Engineer: How does an antibody grip a surface where acidic and basic side chains sit among small hydrophobic patches? That is the problem on the molybdopterin synthase sulfur carrier subunit from Cyanophyceae.

The target sequence: MPEPISITVKLFAIYQEAYGQPEVQWQFSEGATVGAVRDRALAEHPKLEAWRDRTRLGLNLQFVADDTPLKDGDEVVLIPPVSGG

The starting Fv: VH: EVQLQESGPSLVKPSQTLSLTCSVTGDSISSNAWSWIRKFPGNKLEYMGYIDYDGDTYYHPSLKSRISITRDTSKNQHYLQLSSVTTEDTATYYCANYPLEYWGEGTLVTVSA VL: DIVLTQSPATLSVTPGDSVSLSCRASQSISQFLHWYQQKSHESPRLLIKYEAERASGIPSRFSGSGSGTDFTLSINSVETEDFGMYFCQQNASKPYTFGGGTKLEIK

Here is the predicted structure of the unmutated complex.
Amino acid sequence: MPEPISITVKLFAIYQEAYGQPEVQWQFSEGATVGAVRDRALAEHPKLEAWRDRTRLGLNLQFVADDTPLKDGDEVVLIPPVSGG
Amino acid sequence: EVQLQESGPSLVKPSQTLSLTCSVTGDSISSNAWSWIRKFPGNKLEYMGYIDYDGDTYYHPSLKSRISITRDTSKNQHYLQLSSVTTEDTATYYCANYPLEYWGEGTLVTVSA
Amino acid sequence: DIVLTQSPATLSVTPGDSVSLSCRASQSISQFLHWYQQKSHESPRLLIKYEAERASGIPSRFSGSGSGTDFTLSINSVETEDFGMYFCQQNASKPYTFGGGTKLEIK
């Protein structure tokens, strides 16, 4: 049986506010992609759905496409657009 | 630790409104979304709807003409009202958070003349 | 509406056996498949969320996997406290739905 992979998810701005903390540890199926991380956050906090298309996905300090594969221990960053306040 | 407890009548007559209360301890209801689920005889589960932390609601389409989910943040409670009940509404009713990690104990409601 | 079909309806096993429970969705639901256990006279208990993540306090003998439409809950070396009903649930698309359940019973 494949073991789940463990991902650190860093949260900024509206994501950090929704979760009440700067990061979470999540598990995914082997073969999951970076887009799955954003999709889960939006499923847990439906009010954030409006930000889906404007959220950038970081993987290990690089911006990446949704379909980029995850591996165990990866660090994903959910970066919403930031206005000057 | 978050705990949920349903309360309300166990017997309701057809055509009346079923009213249930979910009391939450260990967290503020204004920081989460809260769900109602029911389990019919025969082990069929139905997700009825939720109220989110902004007070906005979602209802199962088959129920939306009869259901109301509300809350009172000062009492840390949320409520289910289901109007015009029939015997088909006999079920065990659960409250839960969203996405259904913490569940109440459940309360059996029988709709019978 | 997304229909979740669980199989088998009943699974009879001896403690120590390893088992797999199936949940098939009528269309892709991505990762949004969750597993619950419900024992007699108890509330449902979340076991696995988002197809693969064990909920807090759930023993490692429980694991989940999936492919967007076909999902499996595996129990490695069933213990006596594991007997009961198992339900899958999806929140990919409203209305959110549950599977019909699999009863895990002692042989």

Analyst: The site spans helix, strand and loop, so both charge and shape need matching. All structures and binding effects here are computed, not measured, and may be mistaken. Numbering is sequential along each chain. Binder residues carry HC or LC, for heavy or light chain, and unlabelled residues are the target's.

Engineer: Would HC Y98V with LC Y50F help or hurt the interaction?

Analyst: Hurt, by prediction. HC Y98 hydrogen-bonds to the A43 backbone, while LC Y50 lies against R40 and E44 and hydrogen-bonds to E44. The variant has no reliable pose. Both swaps remove a hydroxyl facing a polar helix, and either could be responsible.

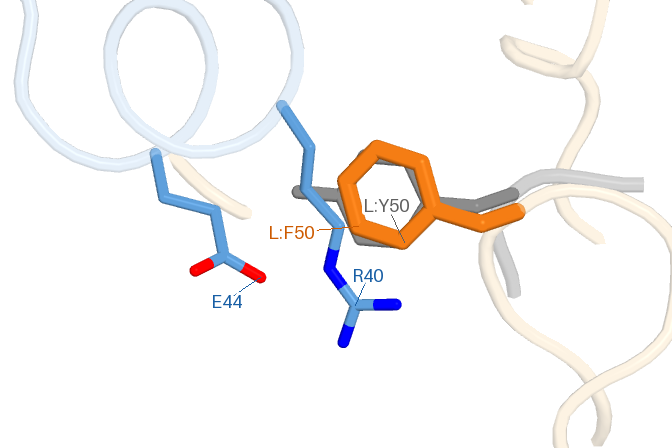
LC Y50F beside target R40 and E44, with the old side chain gray, the new one orange and target residues blue. These views use one predicted model apiece and draw its polar contacts as dashes; the text goes by what most predictions agree on, which may be fewer bonds.

Engineer: Is LC E51F/A52W a poorer binder than the baseline?

Analyst: Yes, it is predicted to be poorer. Both original residues touch S29, and LC E51 hydrogen-bonds to it. With two aromatics there, the placement becomes uncertain, perhaps through crowding or the loss of that polar partner.

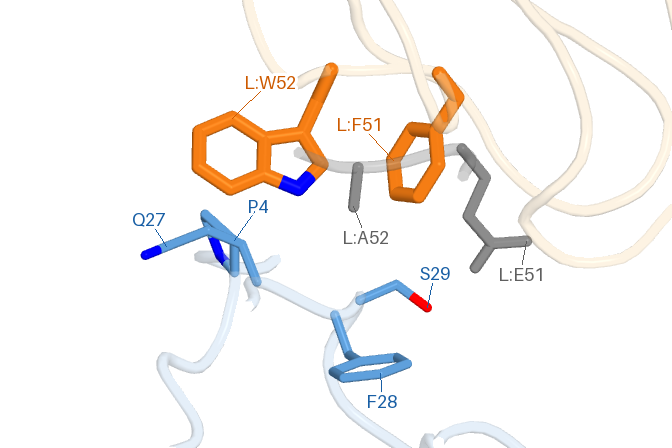
LC E51F/A52W near target P4, Q27, F28 and S29.

Engineer: Is HC N32R a better binder?

Analyst: Yes, it is modelled as better and becomes the baseline. Neither side chain keeps steady contact with the target, although HC P99 now rests against E44. The effect may be indirect, and the contacts don't fully explain it.

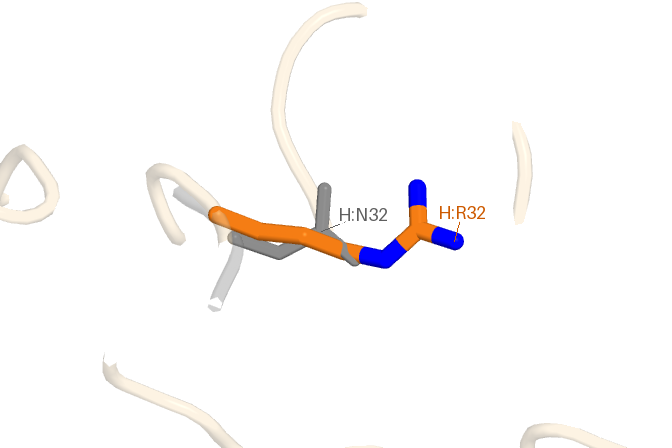
HC N32R, with no target residue close enough to draw.

Engineer: Does LC Y50D/A52P help or hurt?

Analyst: It hurts predicted binding badly. LC Y50 covers R40 and E44, and LC A52 grazes P4, Q27, F28 and S29, but the variant finds no dependable arrangement. Aspartate could repel E44, or proline could distort CDR-L2.

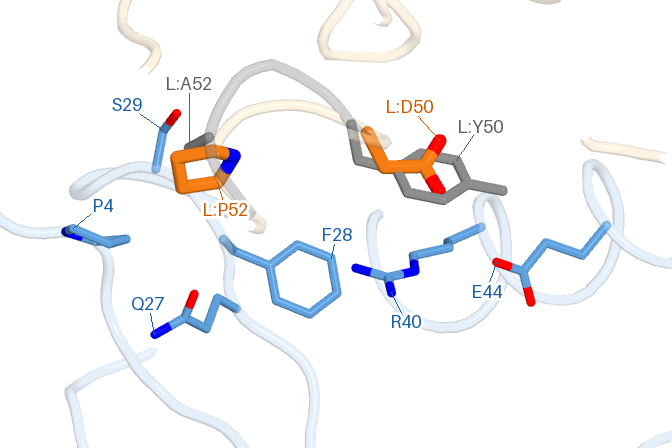
LC Y50D/A52P laid onto the earlier pose, near target F28, S29, R40 and E44.

Engineer: Is LC F32W poorer than the baseline?

Analyst: Yes, far poorer in the prediction. The phenylalanine sits against D39, R40 and A43, whereas tryptophan leaves the docking unresolved. The larger ring probably doesn't fit against this helix.

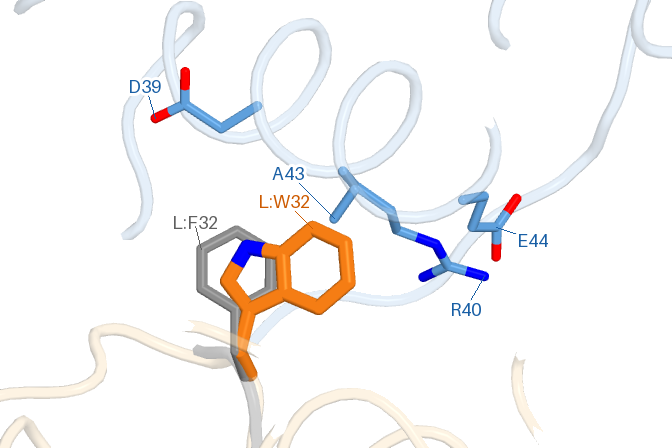
LC F32W laid onto the earlier pose, beside target D39, R40, A43 and E44.

Engineer: Does LC E53F make a better binder?

Analyst: No, the expected binding is much weaker. LC E53 lies along W26 and Q27, hydrogen-bonds to the Q27 backbone and forms a salt bridge with R40. Phenylalanine's side chain can make neither polar interaction, and no trustworthy pose emerges.

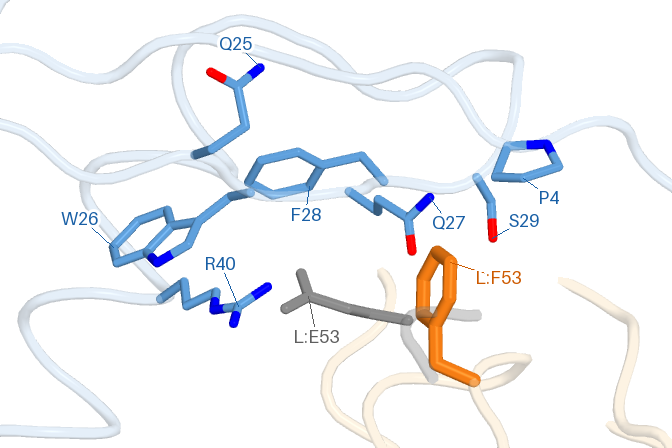
LC E53F near target W26, Q27 and R40.

Engineer: Would LC E53L help or hurt?

Analyst: Hurt, and heavily, by the computation. Leucine is nearer glutamate's size, yet the pose is again uncertain. That points to the missing carboxylate, which pairs with R40, more than to ring bulk.

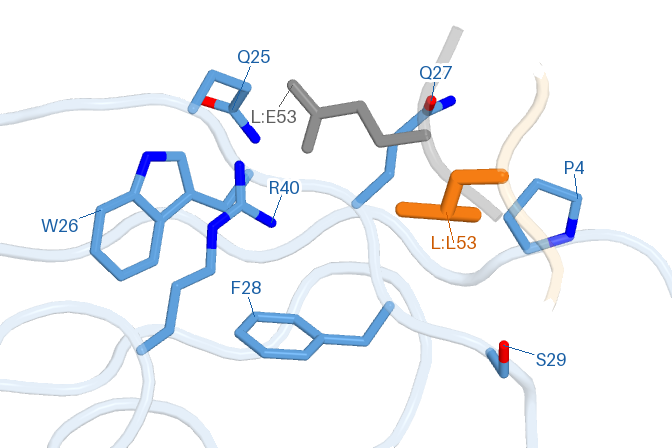
LC E53L near target W26, Q27 and R40.

Engineer: Is HC Y53F with LC K49I a poorer binder?

Analyst: Yes, much poorer as modelled. In this baseline HC Y53 leans on K47, and the framework residue LC K49 has no lasting target contact. The variant cannot be placed with confidence, and these contacts don't tell us which swap is responsible.

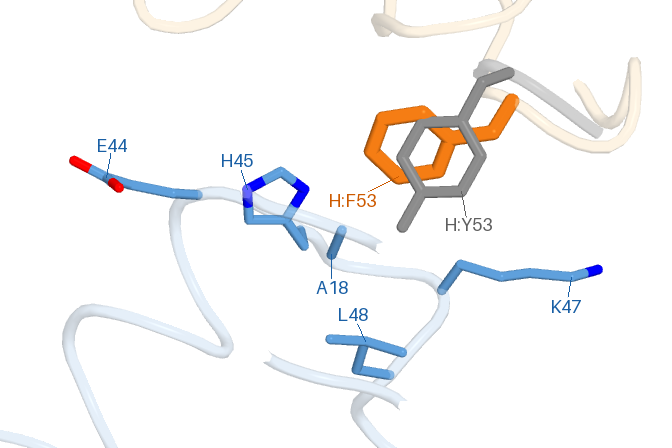
HC Y53F laid onto the earlier pose, near target E44, H45 and K47.

Engineer: Is LC A52V better than the baseline?

Analyst: Yes, it is predicted to be far better, and it carries forward. Where alanine only brushes the target, valine nestles against P4, F28 and S29. LC Q31 also gains a hydrogen bond to R40, while LC E51 stops packing against S29. A small branched side chain appears to fill a partly hydrophobic hollow.

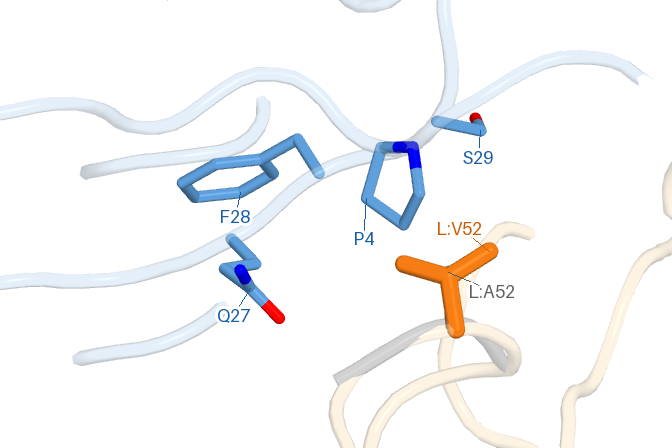
LC A52V beside target P4, Q27, F28 and S29.

Engineer: Would HC D52I/Y98M help or hurt?

Analyst: The predictions say it hurts a great deal. HC I52 packs against K47, which the aspartate hardly reaches, but it removes a negative charge near that lysine. HC M98 keeps the tyrosine's contact with P46 but loses its hydrogen bond to the A43 backbone. HC Y53 also loses a hydrogen bond to H45, and HC P99 leaves E44. The new packing seems not to repay those losses.

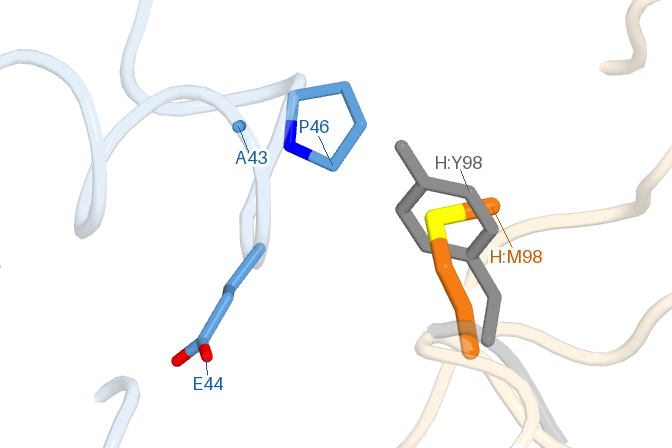
HC Y98M beside target A43, E44 and P46.

Engineer: Is LC S30R/Q31F a poorer binder?

Analyst: No, it is computed to be better and becomes the baseline. Serine has no steady partner, but LC R30 forms a salt bridge with D39. LC F31 trades glutamine's hydrogen bonds to R40 and the A36 backbone for packing across F28, A36 and R40.

Nearby, LC V52 gains contact with Q27, LC F32 leaves R40, LC E51 loses its hydrogen bond to S29, and LC K49 sits near the like charge of R40. Both swaps look chemically suitable, and the gain belongs to the pair.

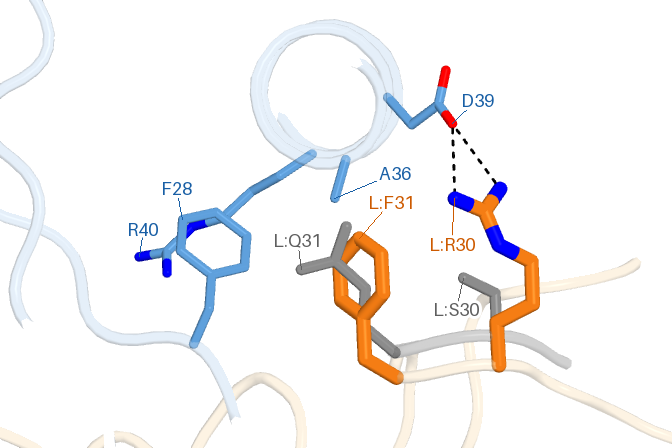
LC S30R/Q31F beside target F28, A36, D39 and R40.

Engineer: Is HC S31R/P99N a better binder?

Analyst: No, they are on par in the prediction, so the baseline stays. HC R31, like the serine, makes no stable contact. HC N99 keeps proline's packing on E44 and adds a hydrogen bond to its backbone. HC D56 gains a salt bridge with K47, but HC Y98 loses its bond to A43, so the changes may cancel.

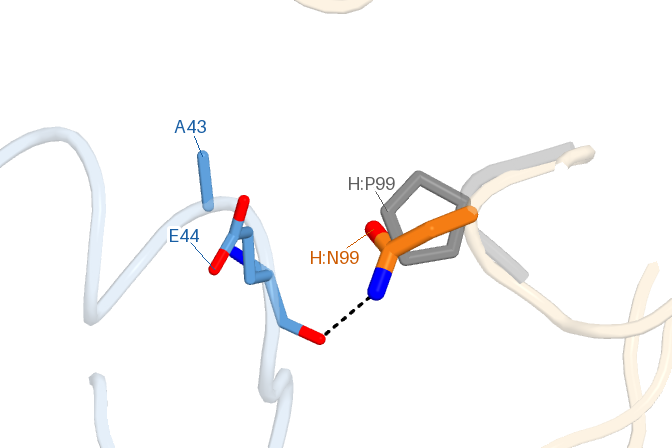
HC P99N beside target A43 and E44.

Engineer: Does LC F31T help or hurt?

Analyst: It hurts the modelled binding. Threonine gives up the ring's contacts with F28, A36 and R40 and makes no steady ones of its own. LC F32 regains R40, but HC Y53 leaves H45, LC V52 leaves Q27, and LC R30 approaches the target's positively charged R52. This suggests LC position 31 needs enough reach to cover its patch.

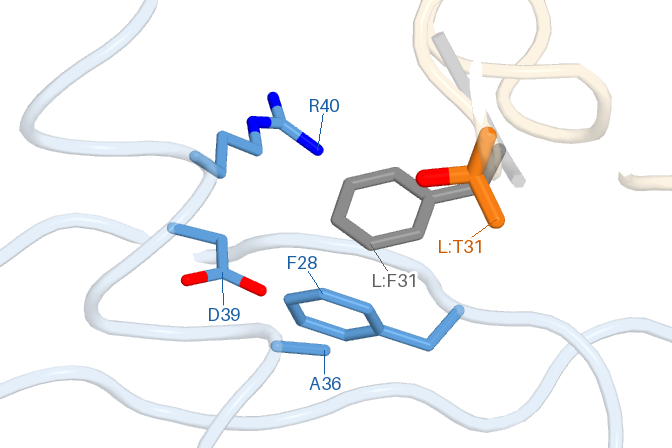
LC F31T near target F28, A36, D39 and R40.

Engineer: Is HC P99N alone poorer than the baseline?

Analyst: No, it is expected to be equivalent, and it isn't kept. Asparagine again packs on E44 and bonds to its backbone, while HC Y98 loses its bond to A43. It looks like an even trade, with or without HC S31R.

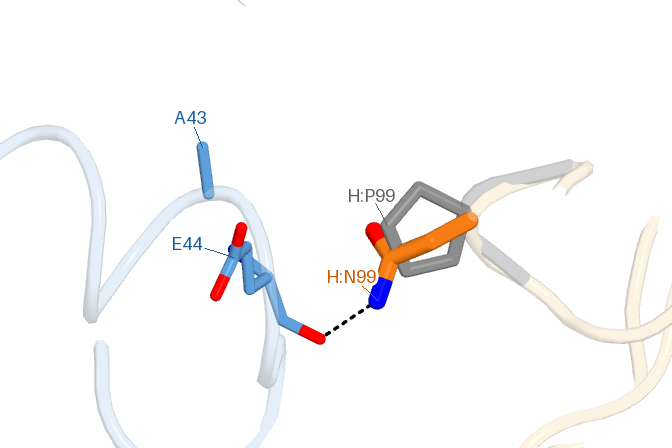
HC P99N near target A43 and E44.

Engineer: Is LC E53Y a better binder?

Analyst: No, it is far poorer by prediction, with no convincing pose. Glutamate holds the Q27 backbone and pairs with R40. Tyrosine can hydrogen-bond but is bulky and neutral. Taken with phenylalanine and leucine, this suggests the negative charge matters.

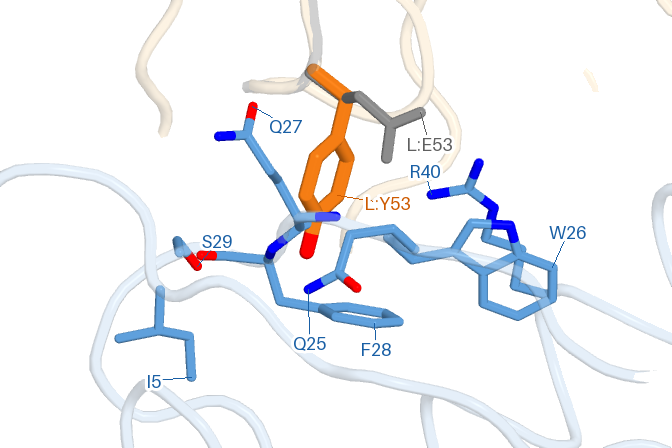
LC E53Y laid onto the earlier pose, near target W26, Q27 and R40.

Engineer: Which design comes out best overall?

Analyst: The one carrying HC N32R and LC S30R/Q31F/A52V. It is predicted to bind far better than the start, with a confidently modelled interface.

Its sequence: VH: EVQLQESGPSLVKPSQTLSLTCSVTGDSISSRAWSWIRKFPGNKLEYMGYIDYDGDTYYHPSLKSRISITRDTSKNQHYLQLSSVTTEDTATYYCANYPLEYWGEGTLVTVSA VL: DIVLTQSPATLSVTPGDSVSLSCRASQSIRFFLHWYQQKSHESPRLLIKYEVERASGIPSRFSGSGSGTDFTLSINSVETEDFGMYFCQQNASKPYTFGGGTKLEIK

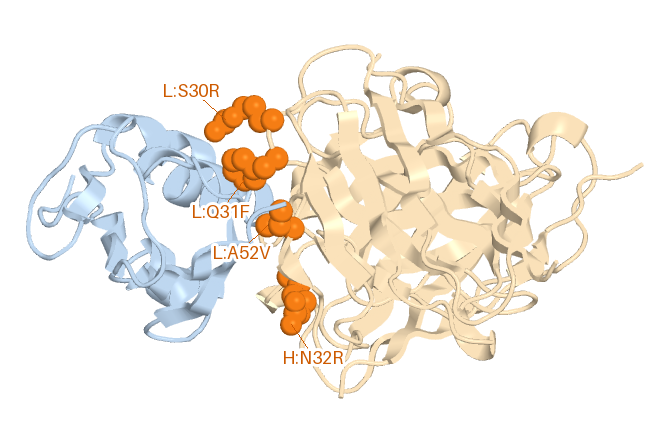
The final complex, with the target pale blue, the binder pale orange and side chains that differ from the start as orange spheres.

Engineer: So what does this target want from a binder?

Analyst: The predictions favor matched charges around closely fitted packing. On the light chain, that means glutamate at LC 53 for R40 and the Q27 backbone, and a small branched hydrophobe at LC 52 for P4 and F28. Arginine at LC 30 meets D39, alongside phenylalanine at LC 31 covering F28, A36 and R40. Phenylalanine at LC 32 fits against D39 and A43.

The favored design also keeps tyrosines that both pack and hydrogen-bond: LC Y50 at E44, HC Y53 at H45 and K47, and HC Y98 at A43 and P46. Each was swapped only in combination, so its own weight is uncertain. HC Y50 adds packing on P46, HC 99 takes proline or asparagine against E44, and arginine at HC 32 seems to help indirectly.

The predictions argue against uncharged replacements at LC 53, tryptophan at LC 32, threonine at LC 31, and paired bulky aromatics at LC 51 and 52.